Mutating a minibinder against an Enterococcus DUF7448 domain-containing protein

Target sequence (possibly one domain of the protein): MWKDYVSLKELKKDLIFKKIVEWSESELILEDGTKLEVVCSEYDCCAYAGGEFKNVKLDAVITDIKIFDKGKRGYNGDGHTSYAEVVVYHNRNEIAKAKCTANDGNGGYYYSVCALKVKDKLCVVTDA

Starting binder sequence: SMSLYEILEEAMMAANEANPKGEPVNGAGEEDNPNYEYDPNDPLLKKQLEAFVSVVREKAPDFPLDEILTEIAKADYLSPADKKFIIDRLRAQ

Predicted complex (target, then binder):
């Protein structure tokens, strides 16, 4: 990885205590206009990374965000895919989840990075 | 010096770090979780709320207690049970 990445703790500072007011598969929009995006921050060739939110609960105040490693799988010329989940909480209750992946491309020769983006900050979710 | 908002933000961050591996009890899109009950004696919940209180005590020495308690009572990011625990602990110096 050759971009500058911040810790999840640093990224959270722009997110906690704010309500989610809109969402799409690739982003949450908070009450002050702040966007939390899931992006492919780096890739090479045919490798790709990304994630999507589903079933987001609106008007809930964010109190925490965690990233859970869900392992790596793949063989046989398809390369490897790393899996992770980004979970957004209100008082220990899940209010949003993005299932995220990063793939290292054909034959496993390439790379990609799935990241959270807030303003100009990037935080790695998973990479391959 | 830090504002009270910034101190409460740090207090929440400390509470979150006291449960670094917690899995969610509710899925996204579920209303209330009927299996998530506020057990005031739950060791993990208590650890999280005590971490919150500890940061407030450490970093808000210049704020009147009643000002701190008012902001906690108004917080839309704390449950009523969380508020009760935190307020009771801050009063019981």
């Amino acid at each position: 990885m050759w971009k500058d990445y911040v810790s999840l703790k640093e990224l959270k500072k722009d997110l906690i205590f704010k309500k989610i007011v809109e969402w799409s598969e690739s982003e949450l929009i908070l009450e002050d206009g702040t966007k939390l995006e899931v992006v492919c921050s780096e890739y090479d060739c045919c490798a790709y990374a990304g994630g999507e939110f589903k079933n987001v609960k609106l008007d809930a105040v964010i109190t925490d965000i965690k990233i859970f490693d869900k392992g790596k799988r793949g063989y046989n010329g398809d390369g490897h895919t790393s899996y992770a989940e980004v979970v957004v909480y209100h008082n220990r209750n899940e209010i949003a989840k993005a299932k995220c992946t990063a793939n290292d491309g054909n034959g496993g020769y390439y790379y990609s990075v799935c990241a959270l983006k807030v303003k100009d900050k990037l935080c790695v979710v998973t990479d391959a | 010096s830090m504002s009270l908002y910034e101190i409460l933000e740090e207090a929440m961050m400390a509470a979150n770090e006291a449960n670094p591996k917690g899995e969610p009890v509710n899925g996204a899109g579920e209303e209330d979780n009927p299996n998530y009950e506020y057990d005031p004696n739950d060791p993990l919940l208590k650890k999280q709320l005590e971490a919150f209180v500890s940061v407030v005590r450490e970093k808000a020495p210049d704020f009147p207690l009643d000002e701190i308690l008012t902001e906690i009572a108004k917080a839309d990011y704390l449950s009523p049970a969380d508020k009760k625990f935190i307020i009771d602990r801050l009063r019981a110096q």

Every structure and binding outcome here comes from computation, not from experiment.

1. Lys21Asp was predicted to be advantageous relative to the starting binder. Both residues at this loop position only grazed target Lys66 and Phe68, but the backbone just beyond it gained hydrogen bonds, from binder Gly22, Val25 and Asn26 to target Lys66, Arg92 and Glu94, respectively. Binder Asp76 left target Val61, and binder Tyr77 lost its hydrogen bond to target Asn91. Reversing a positive charge near a lysine may have helped the loop settle. This variant became the template, the design on which further mutations were made.

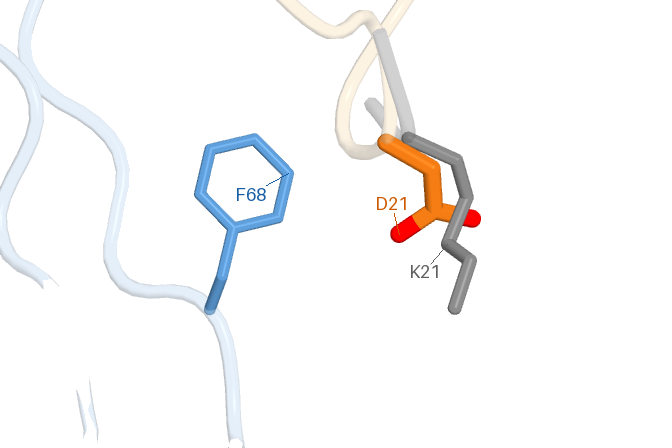
Lys21Asp near target Phe68, with the old side chain in gray, the new one in orange and the target in blue. These views use one predicted model apiece and draw its polar contacts as dashes; only those that persist from model to model count as bonds in the text.

2. Pro24Ala gave a predicted loss, so the template was kept. The loop proline had rested against target Val87, Tyr89 and Glu94, whereas alanine reached only the last two. Binder Ala28 also lost its backbone hydrogen bond to target Glu94 and its contact with Ile95. In this setting, the proline ring probably supplied both nonpolar surface and a restraint on the loop.

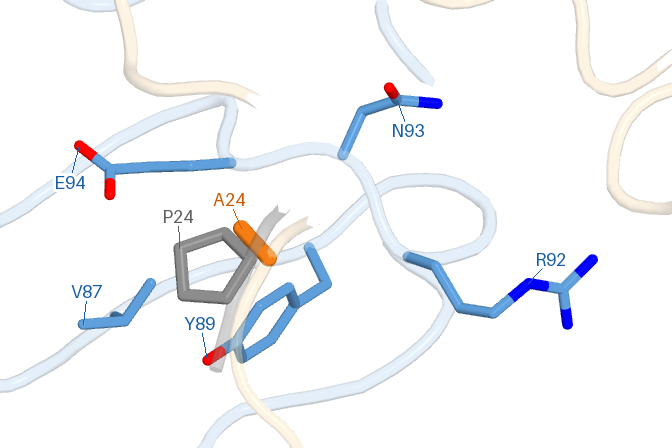
Pro24Ala with target Val87, Tyr89, Arg92, Asn93 and Glu94.

3. Tyr5Arg was computed to be highly unfavorable and was discarded. The tyrosine, in the binder's first helix, had lain against target Phe17, while arginine found no lasting partner. Binder Met12 and Met13 both came away from target Ile16, and the Ala28 backbone bond to target Glu94 was lost. A flexible, charged side chain appears to be a poor replacement for an aromatic ring on this hydrophobic patch.

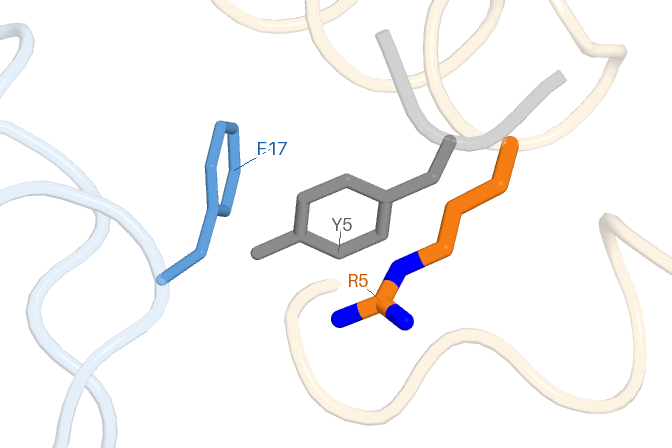
Tyr5Arg beside target Phe17.

4. With Asp82His, the modelled interaction got much weaker, and the mutation was dropped. The aspartate, in the binder's fourth helix, had formed a salt bridge with target Arg92, which a mostly neutral histidine would not be expected to reproduce. The variant could not be placed reliably on the target, however, so the lost charge pair is only a possible explanation.

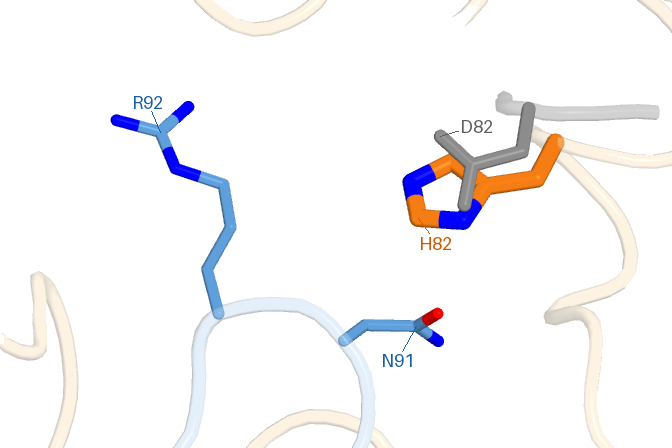
Asp82His with target Asn91 and Arg92.

5. Tyr5Phe + Ser79Phe was predicted to be severely damaging, and neither mutation was kept. In the template, binder Tyr5 touched target Phe17, and Ser79, in a binder loop, just brushed target Asn91. The variant had no dependable binding geometry. One mutation removed only a hydroxyl while the other added a bulky ring, which makes crowding at position 79 plausible, but their effects were not separated.

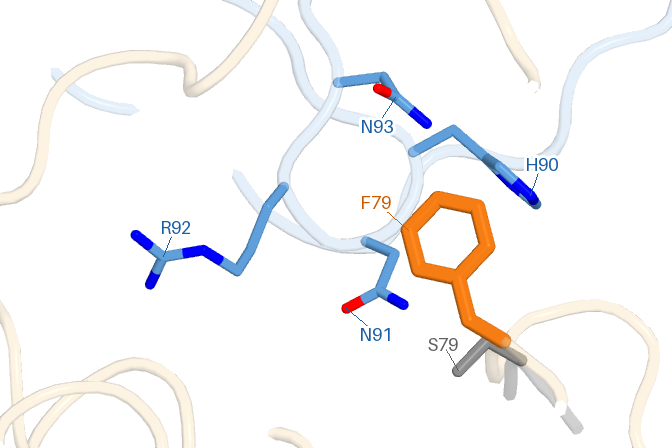
Ser79Phe with target His90, Asn91, Arg92 and Asn93.

6. Tyr36Leu was predicted to be tolerated, with no clear gain, and the template stayed. The loop tyrosine had leaned on target Arg92, and the smaller leucine made no consistent target contact. Elsewhere, binder Asp76 returned to target Val61. Either the ring contributed little or the regained contact made up for it.

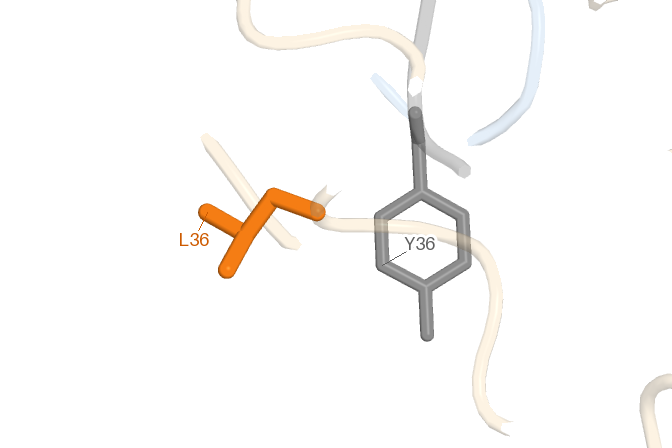
Tyr36Leu, with the old binder overlaid on the new pose and no target residue near enough to draw.

7. Asn19Asp left the modelled interaction about as strong as before and was not adopted. This loop residue hydrogen-bonded to target Lys66 through its backbone, which aspartate did equally well, and the added charge brought no salt bridge. Binder Asp76 picked up target Val61, while binder Ala28 lost its backbone bond to target Glu94.

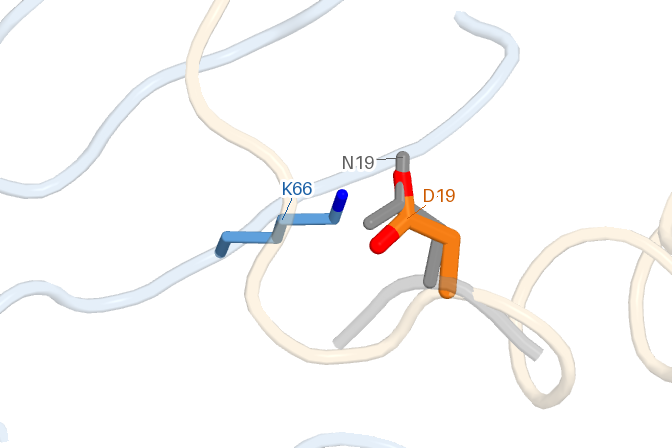
Asn19Asp beside target Lys66.

8. Gly22Arg was predicted to destabilize the complex and was set aside. The glycine backbone had hydrogen-bonded to target Lys66 and Tyr89, but arginine only skimmed Phe68 and Tyr89. Further along the loop, binder Asn26 and Ala28 lost their backbone bonds to target Glu94, and Ala28 left target Asn55. The loop may need glycine's conformational freedom, or may be disturbed by a positive charge near Lys66.

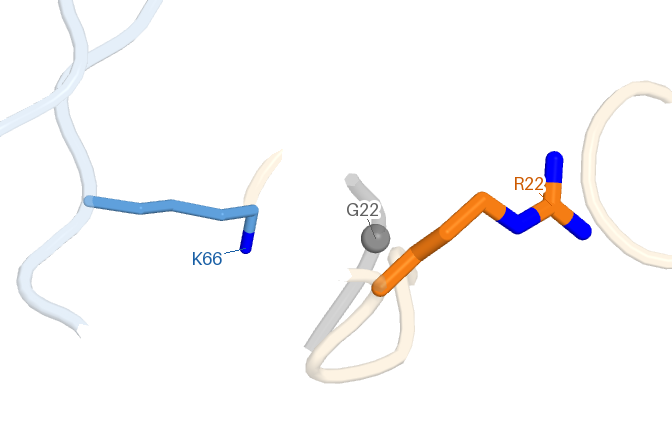
Gly22Arg beside target Lys66.

9. Asp42Val was computed to be favorable. The loop aspartate had had no regular partner, whereas valine settled against target Arg92, whose hydrocarbon stem can support nonpolar contact. Binder Met13 and Tyr38 reached target Lys13 and Lys57, respectively, and the binder Asn16 backbone bonded to target Lys66. In exchange, binder Met12 left target Ile16, binder Gly22 lost its bond to target Lys66, and binder Glu23 left target Phe68. The benefit may therefore reflect a wider reseating as much as the valine's own contact. This variant became the template.

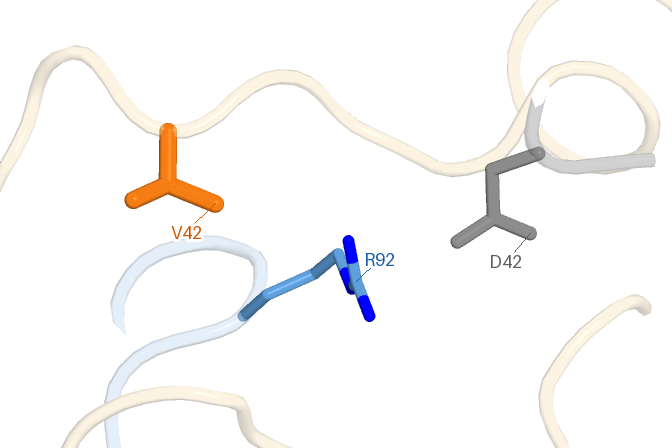
Asp42Val beside target Arg92, with the old binder overlaid on the new pose.

10. Glu9Asp brought a large predicted loss and was rejected. Both residues touched target Phe17 from the first helix, so the contacts do not explain the result. Aspartate is one methylene shorter, which may put its charge too close to the hydrophobic patch, and it is also less suited to a helix.

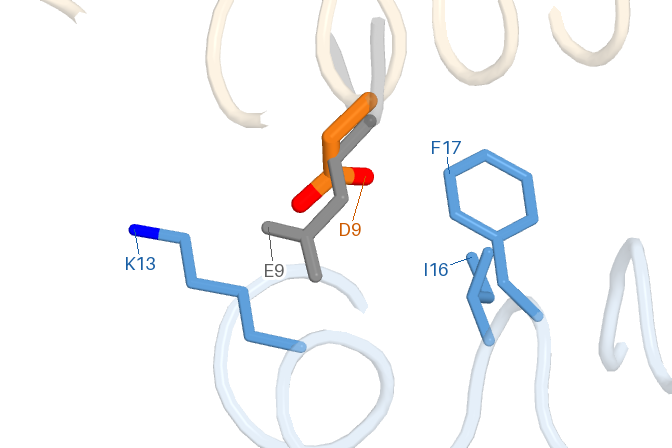
Glu9Asp with target Lys13, Ile16 and Phe17.

11. Glu23Ala + Asp39Val was computed to be roughly neutral, leaving the template in place. Of these two loop positions, 23 gave up only a glancing contact with target Arg92, and 39 kept its backbone hydrogen bond to target Asn93. Binder Asn26 shifted its hydrogen bond from target Asn93 to the Glu94 backbone, the binder Pro43 backbone bonded to target Arg92, and binder Tyr38 left target Ala60. Neither acidic side chain seemed essential.

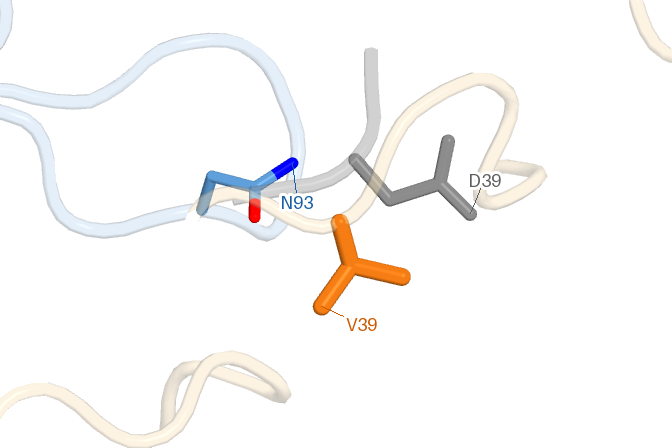
Asp39Val beside target Asn93.

12. Arg89Gln made no appreciable predicted difference and was not carried forward. At this position in the binder's fourth helix, neither residue held a contact with the target, so removing the charge had little to act on.

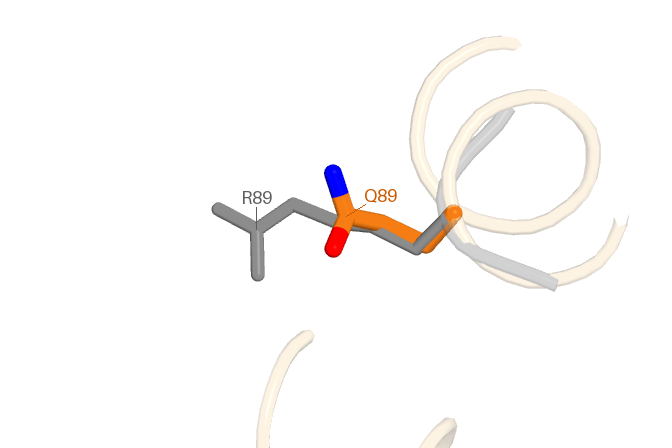
Arg89Gln, with no target residue near enough to draw.

13. Asp62Gly was predicted to be tolerated, and the template was unchanged. This binder loop position was uninvolved in the interface before and after. Losing the side chain and loosening the backbone there apparently mattered little.

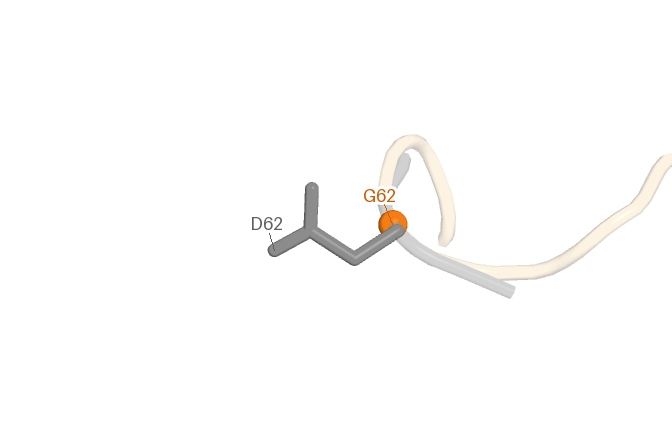
Asp62Gly, with no target residue near enough to draw.

14. Asn16Val was predicted to destabilize the complex greatly and was discarded. From the first helix, asparagine had hydrogen-bonded to the target Thr63 backbone and to Asp64, while its own backbone bonded to target Lys66. Valine kept only a nonbonded contact with Asp64. Binder Pro20 gained a backbone bond to target Lys66, but binder Tyr5 left target Phe17, and binder Met13 left target Lys9 and Lys13. The amide probably anchors the helix to this polar strand, which a nonpolar side chain cannot do.

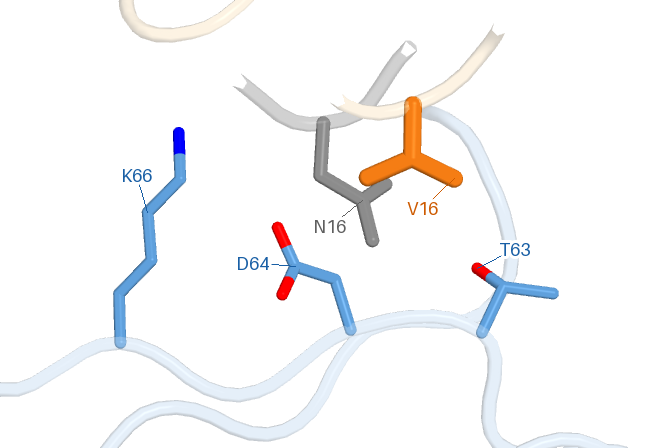
Asn16Val with target Thr63, Asp64 and Lys66.

15. Glu9Ile + Pro24Ala produced a predicted gain. Glutamate had touched only target Phe17, whereas isoleucine spread across Lys13, Ile16 and Phe17. Position 24 moved from target Glu94 to Arg92 and Asn93. In addition, binder Leu8 reached target Phe17, binder Glu10 formed a salt bridge with target Lys13, and the binder Pro43 backbone bonded to target Arg92. Isoleucine suits that hydrophobic surface, and Pro24Ala alone had been predicted to be damaging. That was on an earlier template, though, so neither mutation can be given the credit. The double mutant became the template.

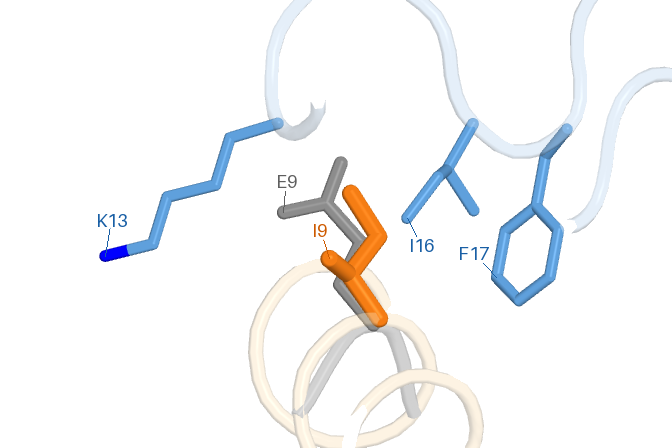
Glu9Ile with target Lys13, Ile16 and Phe17.

16. Asp21Met + Pro43Glu made the modelled interaction far weaker and was not retained. Asp21 had brushed target Phe68 and Tyr89, and methionine brushed only Phe68. Glutamate at loop position 43 lost the proline's backbone hydrogen bond to target Arg92. Binder Ala24 and Val25 also let go of Arg92, and binder Asn16 lost its backbone bond to target Lys66, although binder Asp82 regained its salt bridge to Arg92. Losing either the charge at 21 or the rigidity at 43 could have unsettled the loops.

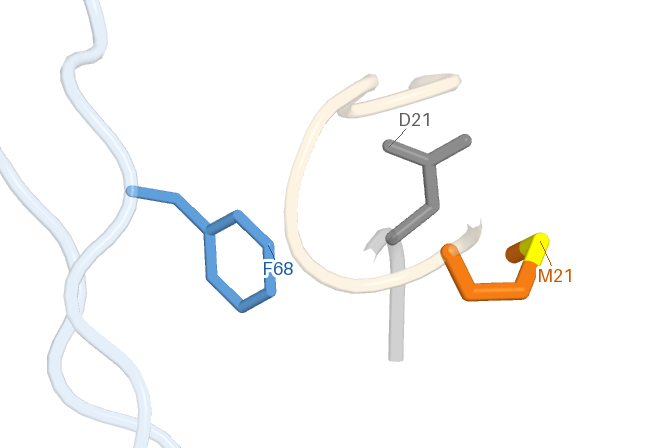
Asp21Met near target Phe68.

17. Ile9Lys + Glu23Ala was predicted to be tolerated without a clear gain, so the template stood. Lysine covered target Lys13, Ile16 and Phe17 as isoleucine had, and added a hydrogen bond to the Lys13 backbone, while binder Leu8 left target Phe17. Position 23 remained in marginal contact with target Arg92. Lysine's long stem can apparently stand in for a nonpolar side chain, which fits the idea that aspartate was too short to keep its charge clear of the patch.

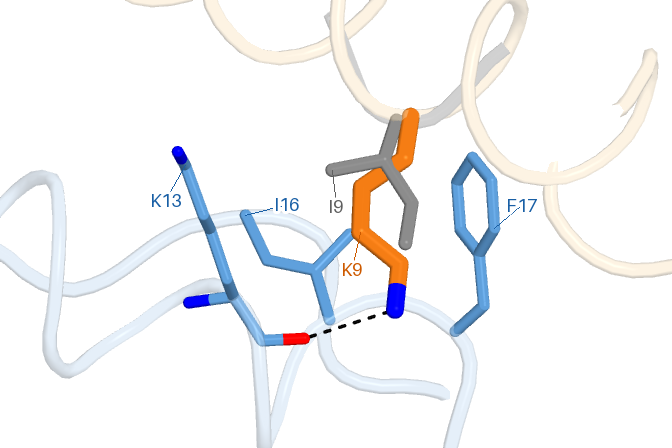
Ile9Lys with target Lys13, Ile16 and Phe17.

18. Asp21Glu was computed to be about neutral and was not adopted. Glutamate still grazed target Phe68 but no longer Tyr89. Together with the lysine and methionine results, this suggests that negative charge matters more than exact length here, although no salt bridge was seen and methionine was never tried alone.

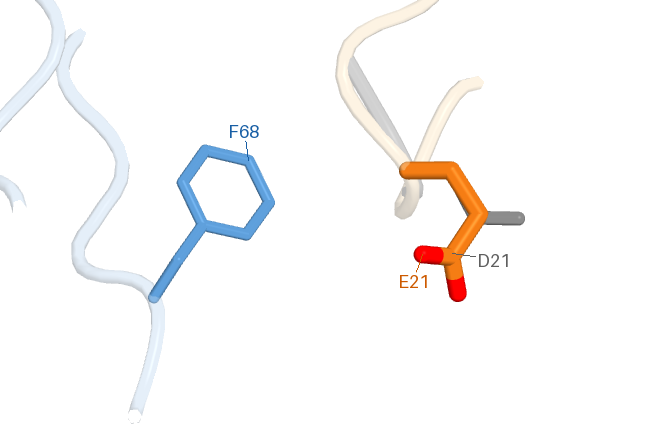
Asp21Glu near target Phe68.

19. Asp39Ser produced neither a predicted gain nor a predicted loss, and the template remained. Serine preserved the backbone hydrogen bond to target Asn93, as aspartate and valine had. This loop position seems to contribute through its main chain.

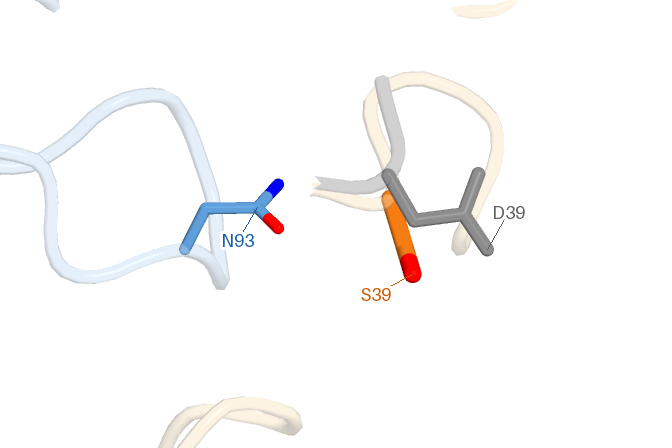
Asp39Ser beside target Asn93.

The best design overall was variant 15, carrying Glu9Ile + Lys21Asp + Pro24Ala + Asp42Val. It showed a large predicted gain over the starting binder, and its interface was modelled with confidence.

Final binder sequence: SMSLYEILIEAMMAANEANPDGEAVNGAGEEDNPNYEYDPNVPLLKKQLEAFVSVVREKAPDFPLDEILTEIAKADYLSPADKKFIIDRLRAQ

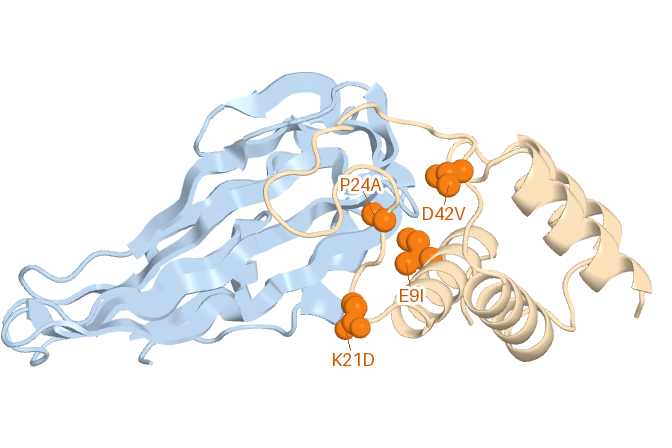
The final complex, with the target in pale blue, the binder in pale orange and the side chains that differ from the start as orange spheres.

Against this target, the predictions favor a helix that covers target Ile16, Phe17 and the neighboring lysine stems with hydrocarbon. Binder Tyr5, Leu8, Ile9, Met12 and Met13 provided that surface, helped by Tyr77 from a loop. Position 5 is best left aromatic, and position 9 suits isoleucine or the long stem of lysine. Polar partners are favored alongside this patch: binder Glu10 for target Lys13, and especially binder Asn16 for target Thr63 and Asp64.

The predictions also favor loops that present their backbone to the target, with binder Asn19 bonding to target Lys66, Val25 and Pro43 to target Arg92, Asp39 to target Asn93, and Tyr77 to target Asn91. Binder Asn26 bonded to the target Glu94 backbone, Tyr38 lay among target Lys57, Ala60, His90, Asn93 and Ile95, and Leu44 and Leu45 covered target Asn91 and Arg92. An acid at binder position 21, glycine at 22, valine at 42 and aspartate at 82 are preferred, although none made a firm contact in the final model. Binder positions 19, 23, 36, 39, 62 and 89 accepted the substitutions tried.

The predictions argue against arginine at binder position 5 or 22, aspartate at 9, valine at 16 and histidine at 82, and against the pairs Tyr5Phe + Ser79Phe and Asp21Met + Pro43Glu. Alanine at 24 was favored only in the later template, together with Ile9.